Researcher: The surface this minibinder covers is a mostly helical face of an HPt domain-containing protein from Donghicola, where hydrophobic side chains lie among charged ones.

The target is: MDDLENYSFPQGLSDPDLVELYPLALARMVQDVDAMIDLLSNKDFQRASFVAYKLHGISALFYMEDFSAALKKIIDHLENKSSLASVLLEDLGAKARMKLKNYEA

The starting binder is: SSSVLASIDEEEKKAERVEEAAEKLFESGGKRLIVFIAVLVFIKLLLLKQLREKVKKSGDEEEGEEAAKDSERKYRRIAAIVAERFAREAQ

Predicted starting complex, target first:
């Protein structure tokens, strides 16, 4: 997995087992972002916060720097029960889906 | 290959119960440890999904069992990476 002519991995991601899992991780993150949006529609900030902290850890593991930064902001808004968390989550989901399209045949 | 698939199902159920327990404990404190467990569960579930796809493509039980051994090796390696990074953050 040394050349990426049709798509890119996050900078710094070089462990071959993590590289292999990256598309699956990205797909699962999209599902979890959607789950957080649903939790926020029910005002369940506590459960959404758990998911956000989990995904922040995952994003760091896979060197997804922009996702990690966005999740830090999302966590801050969730802890303050700010409705802006939903806006940031919608944006994060859209970006994750765009990257995921690079792995579809 | 049906026995490997049944084992995958059992491991998935176990991992999901651990995640559910971690979610319930998250508010009560020790958030760093709970997040660490949740990340490990996330990785385990990804590896089980990958293994299921490989087992479904294989034509015999021996290939499925080799894939399962490889998945366990990957988990141990990745879990060590996760543990090292969480320990580094504690410093």
């Amino acid at each position: 997995m040394d050349d990426l002519e049709n798509y890119s991995f996050p900078q710094g991601l070089s462990d071959p087992d993590l590289v292999e899992l990256y598309p699956l991780a990205l797909a699962r993150m999209v599902q979890d972002v959607d789950a957080m949006i649903d939790l926020l529609s029910n005002k369940d900030f506590q459960r959404a916060s758990f998911v956000a902290y989990k995904l922040h850890g995952i994003s760091a593991l896979f060197y997804m720097e922009d996702f990690s930064a966005a999740l830090k902001k999302i966590i801050d808004h969730l802890e303050n029960k700010s409705s802006l968390a939903s806006v940031l989550l919608e944006d994060l989901g859209a970006k994750a889906r765009m990257k995921l399209k690079n792995y579809e045949a | 290959s049906s026995s490997v698939l049944a084992s995958i199902d059992e491991e998935e159920k176990k991992a999901e119960r651990v995640e559910e327990a971690a979610e319930k404990l998250f508010e009560s404190g020790g958030k760093r440890l709970i997040v660490f467990i949740a990340v490990l569960v996330f990785i385990k579930l990804l590896l089980l999904k990958q293994l299921r796809e490989k087992v479904k493509k294989s034509g015999d039980e021996e290939e499925g069992e080799e894939a399962a051994k490889d998945s366990e090796r990957k988990y141990r390696r990745i879990a060590a990476i996760v543990a090292e990074r969480f320990a580094r953050e504690a410093q």

Modeller: None of these binders has been made or assayed, so every structure and binding effect here is a prediction. The binder's second helix lies across target L21, L24, I58 and L61. Its first helix covers target F50 and Y53, and its third reaches target D17 and L18. Each mutant is compared with the parent, the best design so far.

Researcher: Can you tell me whether E27R with L46W in the binder damages the interface?

Modeller: Yes, binding likely suffers badly. In the first helix, R27 meets target Q46 just as the glutamate did. In the second, L46 rests against target L24, A25 and R28, and tryptophan reaches L21 as well. Meanwhile binder F42 loses target A25, and binder A22 loses target F50. The bulky ring may displace its neighbours, but either substitution could be responsible.

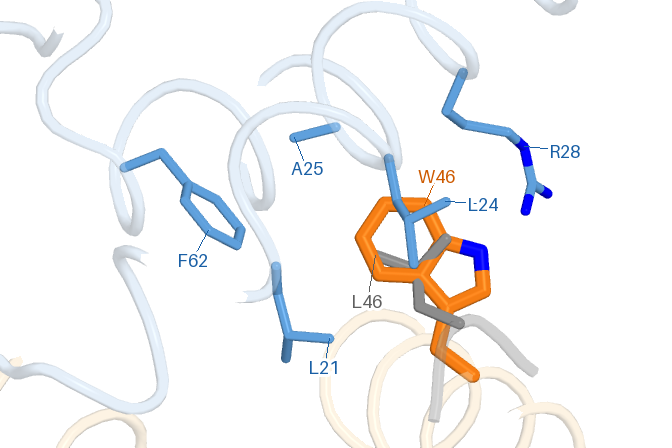
L46W beside target L21, L24, A25, R28 and F62, with the old side chain gray, the new one orange and target residues blue. Here and below, any dashes link polar atoms that lie close in one sampled model; the text follows the consensus of the predictions, so the two can differ.

Researcher: Choose one label for K14E: beneficial, detrimental or neutral.

Modeller: Neutral, by prediction. This first-helix position has no lasting contact with the target as lysine or glutamate, which probably explains why its charge can flip. The parent stays.

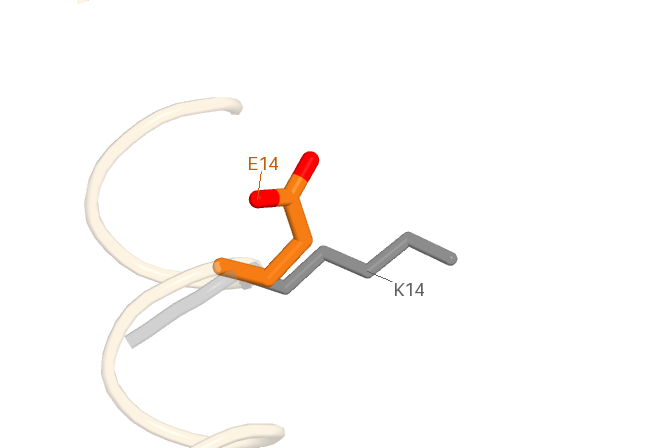
K14E, with no target residue near enough to draw.

Researcher: Is the K49E and Q50N mutant worth synthesizing for tighter binding?

Modeller: Probably not; predicted binding looks unchanged. Both sit in the second helix. E49 keeps the lysine's contact with target L24 and adds a salt bridge to target R28. N50 keeps the glutamine's hydrogen bond to target E20 and also touches L24. Binder F42, though, loses target K54. The additions bring no net gain, so neither substitution is kept.

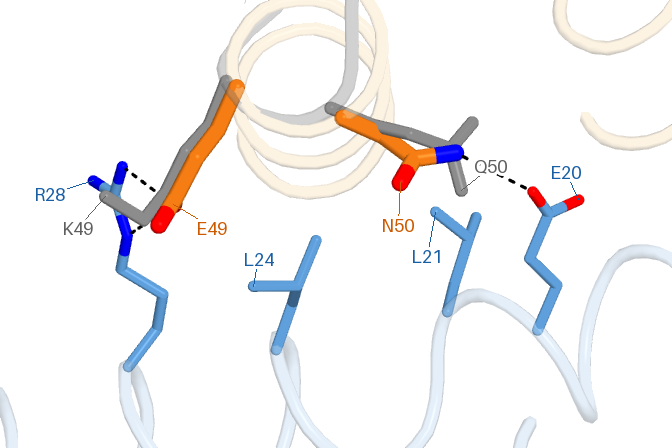
Q50N and K49E with target E20, L21, L24 and R28.

Researcher: After I34Q and K49E together, does the binder bind more or less avidly?

Modeller: More avidly, the model suggests. E49 again stays against target L24 and pairs with R28, putting a complementary charge where there was a like one. Position 34, earlier in that helix, only grazes target F50 as either isoleucine or glutamine. The salt bridge is an appealing explanation, but it also formed in the previous mutant without a gain, so I can't credit it alone. Both substitutions go into the new parent.

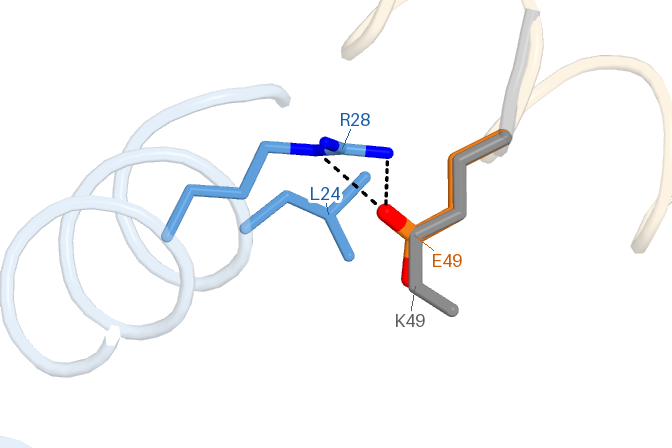
K49E with target L24 and R28.

Researcher: If E19L and A38E were made, would binding suffer?

Modeller: Yes, it is predicted to suffer. Binder E19, in the first helix, leans against target F50 and forms a salt bridge with target K54. Leucine loses the bridge and hardly reaches F50. In the second helix, E38 touches F50 and K54 as alanine did, but forms no replacement bridge. The lost charge pair or crowding at 38 could each account for the drop.

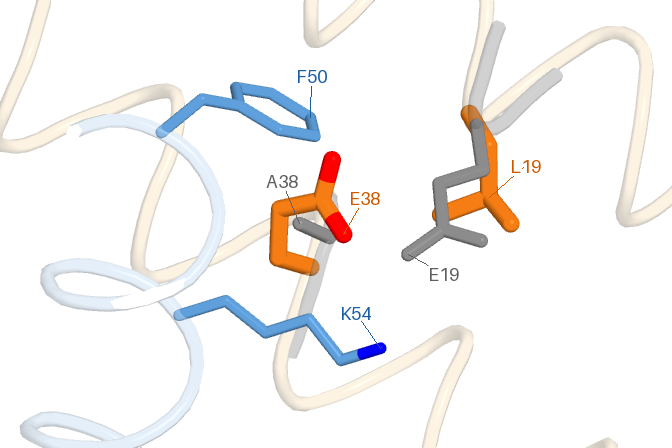
A38E and E19L with target F50 and K54.

Researcher: Do E23V and F42Y cost us anything in binding?

Modeller: Yes, some predicted binding is lost. In the first helix, V23 retains the glutamate's contacts with target R47 and F50, without its charge. Binder F42, in the middle of the second helix, nestles against target A25, R28 and I58. Tyrosine adds contact with target K54 and L55 and hydrogen bonds to the backbone of A25 and M29. Burying a hydroxyl may cost more than those bonds repay, though V23 could equally be at fault.

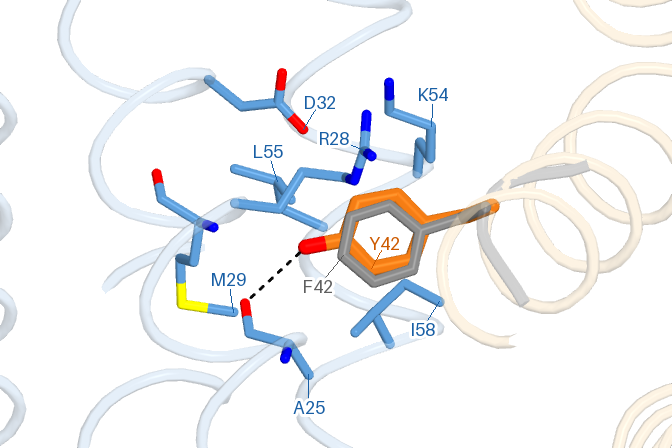
F42Y among target A25, R28, M29, D32, K54, L55 and I58.

Researcher: Would F42I by itself damage the interface?

Modeller: Yes, binding likely suffers. Isoleucine keeps target R28 and I58 and picks up K54, but no longer reaches A25. The bridge from binder E49 to target R28 also disappears. I infer that the flat phenyl ring fills this site better than a shorter, branched side chain.

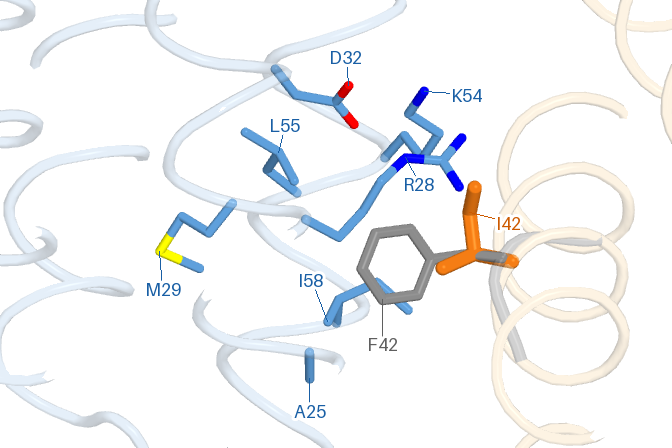
F42I among target A25, R28, M29, D32, K54, L55 and I58.

Researcher: Which label fits Q50N alone: beneficial, detrimental or neutral?

Modeller: Neutral, in the model. Glutamine hydrogen bonds to target E20 and touches L21. Asparagine does both and also meets target L24. Either amide seems to serve, and the parent keeps Q50.

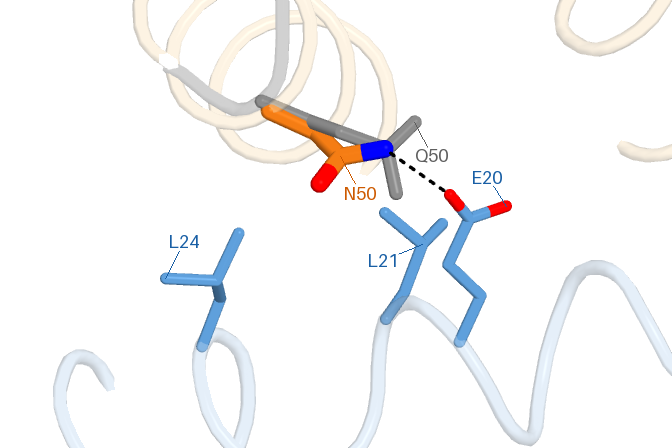
Q50N with target E20, L21 and L24.

Researcher: Is K74L worth synthesizing if I want tighter binding?

Modeller: Yes, likely worth it, as predicted binding improves. Binder K74, in the third helix, lies against target D17 and forms a salt bridge with target E20. Leucine keeps the D17 contact but gives up the bridge, and binder Q50 loses its hydrogen bond to that same glutamate. Elsewhere, binder A22 regains target F50. These contacts don't readily explain the gain. Perhaps an exposed salt bridge is worth little here, while leucine suits the helix and is easier to bury. K74L joins the parent.

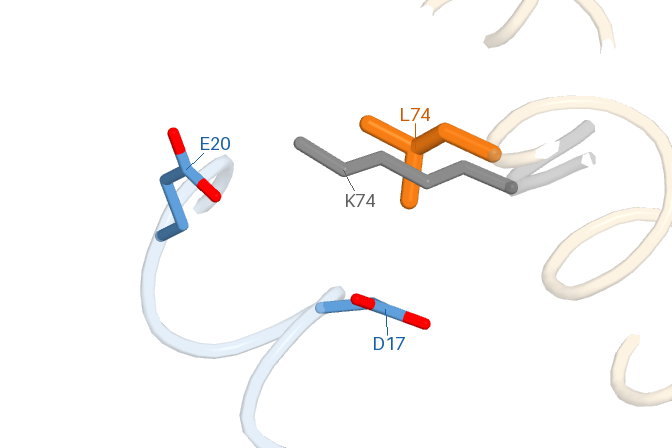
K74L with target D17 and E20.

Researcher: With V39A and I81Q, is binding more or less avid?

Modeller: Much less avid, the prediction says. Binder V39, in the second helix, sits against target G57 and I58, whereas alanine only brushes K54 and I58. In the third helix, I81 lightly touches target D15, L18 and L61, and glutamine swaps that for a hydrogen bond to D15. Both remove hydrophobic bulk, and this mutant can't separate their effects.

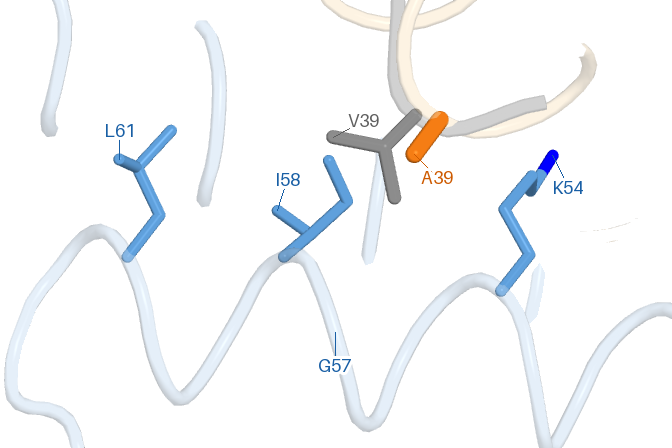
V39A with target K54, G57, I58 and L61.

Researcher: Would binding suffer if we made E23K and I43P?

Modeller: Yes, it is expected to suffer severely. In this parent, binder E23 forms a salt bridge with target R47. Lysine keeps the neighbouring F50 contact but brings a like charge toward that arginine. Binder I43 rests against target L61 and F62, and proline loses both. Proline also lacks the backbone NH that a helix needs, so it may distort the second helix. Either substitution could do harm.

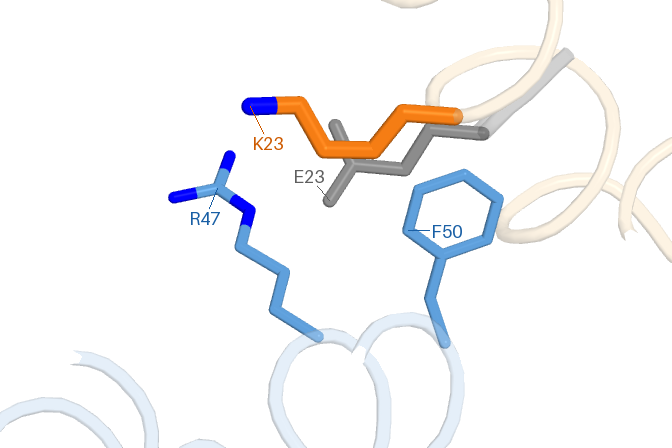
E23K with target R47 and F50.

Researcher: Does R85V cost us any binding?

Modeller: Yes, the model shows a loss. Binder R85, late in the third helix, stretches along target L61 and hydrogen bonds to the backbone of A60. Valine makes no stable contact. It presumably lacks the reach, and it has no side-chain donor for that bond.

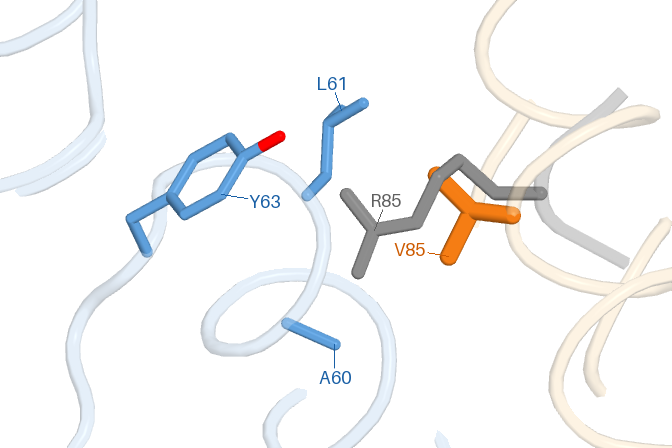
R85V with target A60, L61 and Y63.

Researcher: Can you say whether E19D harms the interface?

Modeller: Yes, binding likely falls sharply. Aspartate keeps the charge but is one methylene shorter. It loses the salt bridge to target K54 and scarcely meets F50. The position seems to need length as well as negative charge.

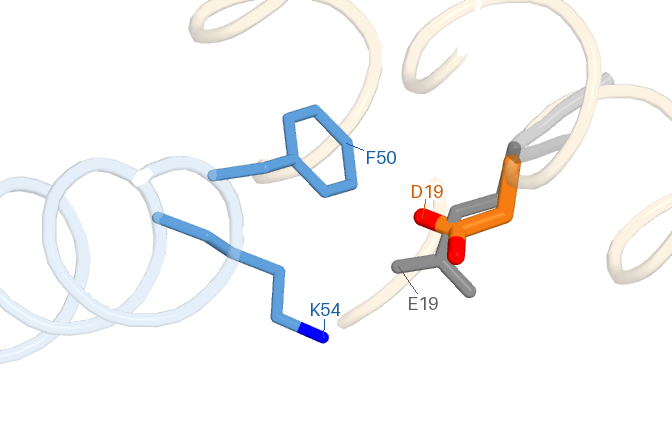
E19D with target F50 and K54.

Researcher: Is V39A on its own beneficial, detrimental or neutral?

Modeller: Strongly detrimental, by prediction. Again the snug contact with target G57 and I58 dwindles to a light touch on K54 and I58. Glycine has no side chain, so the binder probably has to supply the bulk there, and alanine leaves a gap. This substitution is enough for a large loss without I81Q.

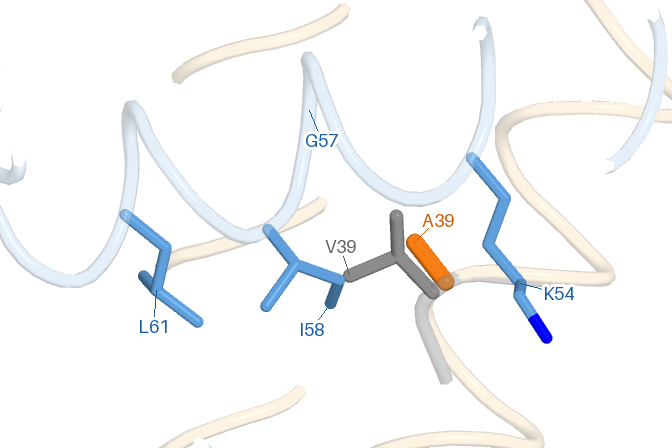
V39A alone, with target K54, G57, I58 and L61.

Researcher: Should I synthesize R32L for tighter binding?

Modeller: No, it probably binds far worse. Neither arginine nor leucine at this early second-helix position holds a contact with the target. Binder A22 loses target F50 and binder I78 loses target D17, but such shifts also occur in mutants that hold steady, so the contacts leave the drop unexplained. An effect on the binder's own fold is one possibility.

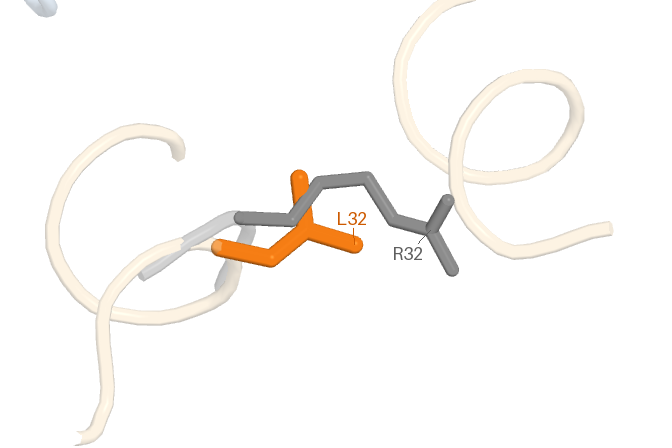
R32L, with no target residue close enough to show.

Researcher: After V39I, does the binder hold on more or less avidly?

Modeller: Apparently neither; computed binding is about the same. Isoleucine keeps the contacts with target G57 and I58, although binder I43, one turn along, loses target L61 and F62. The site seems to accept an extra carbon far more readily than it accepts shrinking to alanine. The parent keeps valine.

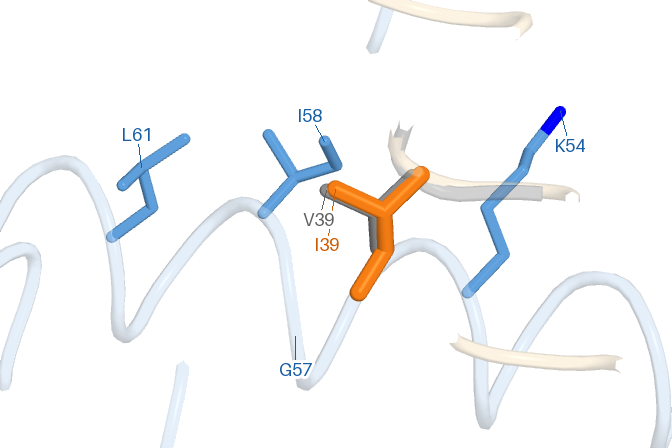
V39I with target K54, G57, I58 and L61.

Researcher: If I81Q were made alone, would binding suffer?

Modeller: Yes, heavily, according to the model. Glutamine gains the hydrogen bond to target D15 but gives up isoleucine's faint contacts with target L18 and L61. That seems a small change for so large a loss. Isoleucine may shelter the edge of the hydrophobic patch or support the binder's own helices. So each half of the V39A and I81Q pair is predicted to be damaging by itself.

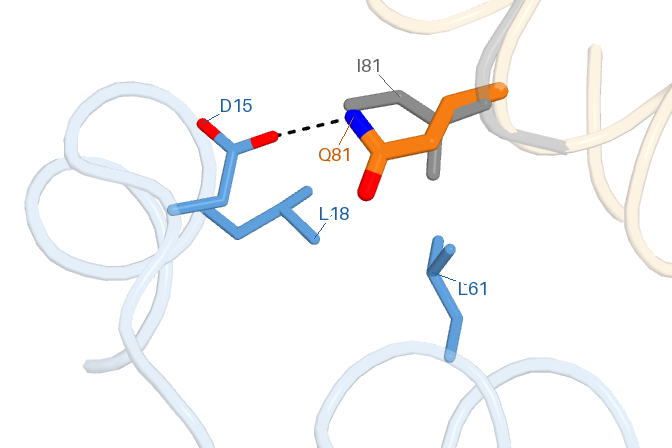
I81Q with target D15, L18 and L61.

Researcher: Do E19M and K31E cost anything in binding?

Modeller: Yes, predicted binding drops. Methionine is long enough to touch target F50 and K54, but it can't form the glutamate's salt bridge. Binder K31, near the start of the second helix, pairs with target E79, and E31 loses that contact. With both charge pairs gone I can't divide the blame, though every mutant that replaces E19 has lost the K54 bridge and fared worse.

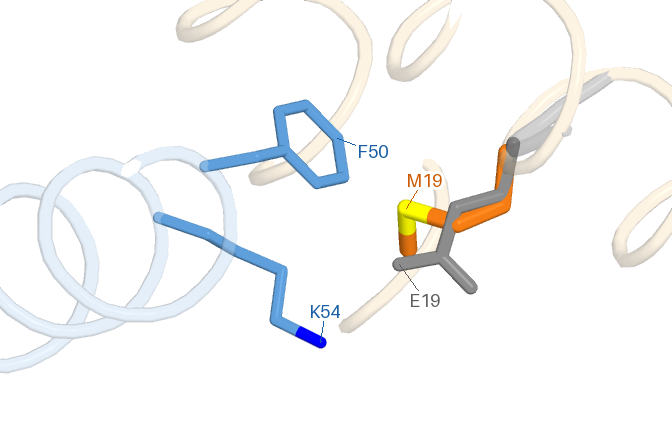
E19M with target F50 and K54.

Researcher: Would you say I43V damages the interface?

Modeller: No, binding likely holds. Valine loses target F62 and only skims L61, where isoleucine meets both. Those contacts therefore seem partly dispensable, which suggests that the mutant with proline here suffered from helix distortion or from E23K more than from losing them. The parent keeps isoleucine.

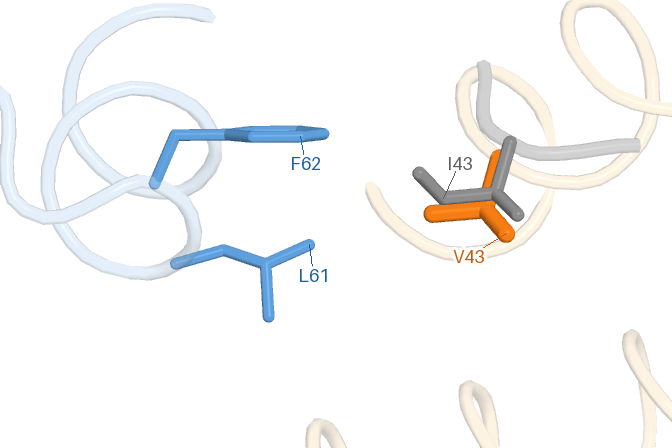
I43V with target L61 and F62.

Researcher: Which design is best overall?

Modeller: The one carrying I34Q, K49E and K74L. It is predicted to bind far better than the starting binder, and its interface is modelled with confidence.

Its sequence is: SSSVLASIDEEEKKAERVEEAAEKLFESGGKRLQVFIAVLVFIKLLLLEQLREKVKKSGDEEEGEEAAKDSERLYRRIAAIVAERFAREAQ

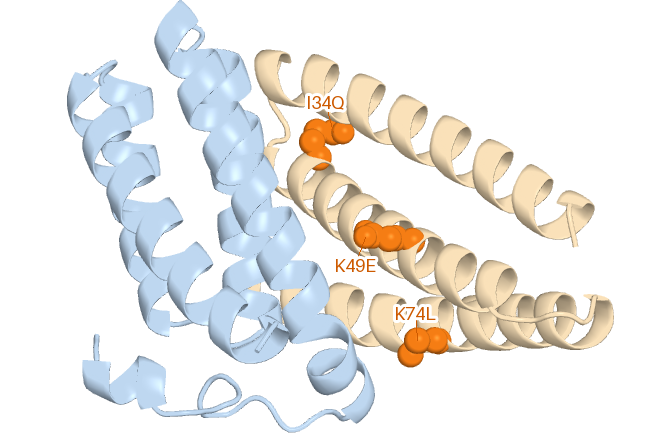
The final complex, with the target pale blue, the binder pale orange and side chains that differ from the start as orange spheres.

Researcher: What does this target want from a binder?

Modeller: The predictions favor a hydrophobic second helix with well-fitted side chains. That means valine or isoleucine at binder 39 over target G57 and I58, phenylalanine at 42 against target A25, R28 and I58, and isoleucine or valine at 43 near target L61. Binder L46 also lies in this patch, while binder F26 covers target F50 and Y53, though neither was changed alone.

Around that centre, they favor long polar side chains that reach their partners: glutamate at binder 19 for target K54, and arginine at 85 for the backbone of target A60. The best design also pairs binder E23, K31 and E49 with target R47, E79 and R28 respectively, with less certain individual benefit. Leucine is preferred to lysine at binder 74, and I81 and R32 are worth keeping despite little or no target contact.

They argue against alanine at binder 39, isoleucine at 42, aspartate at 19 and glutamine at 81. Tryptophan at 46, tyrosine at 42 and proline at 43 are suspect, though each appears only in a double mutant. A new hydrogen bond or salt bridge is not enough by itself to raise predicted binding, especially if hydrophobic fit is given up for it.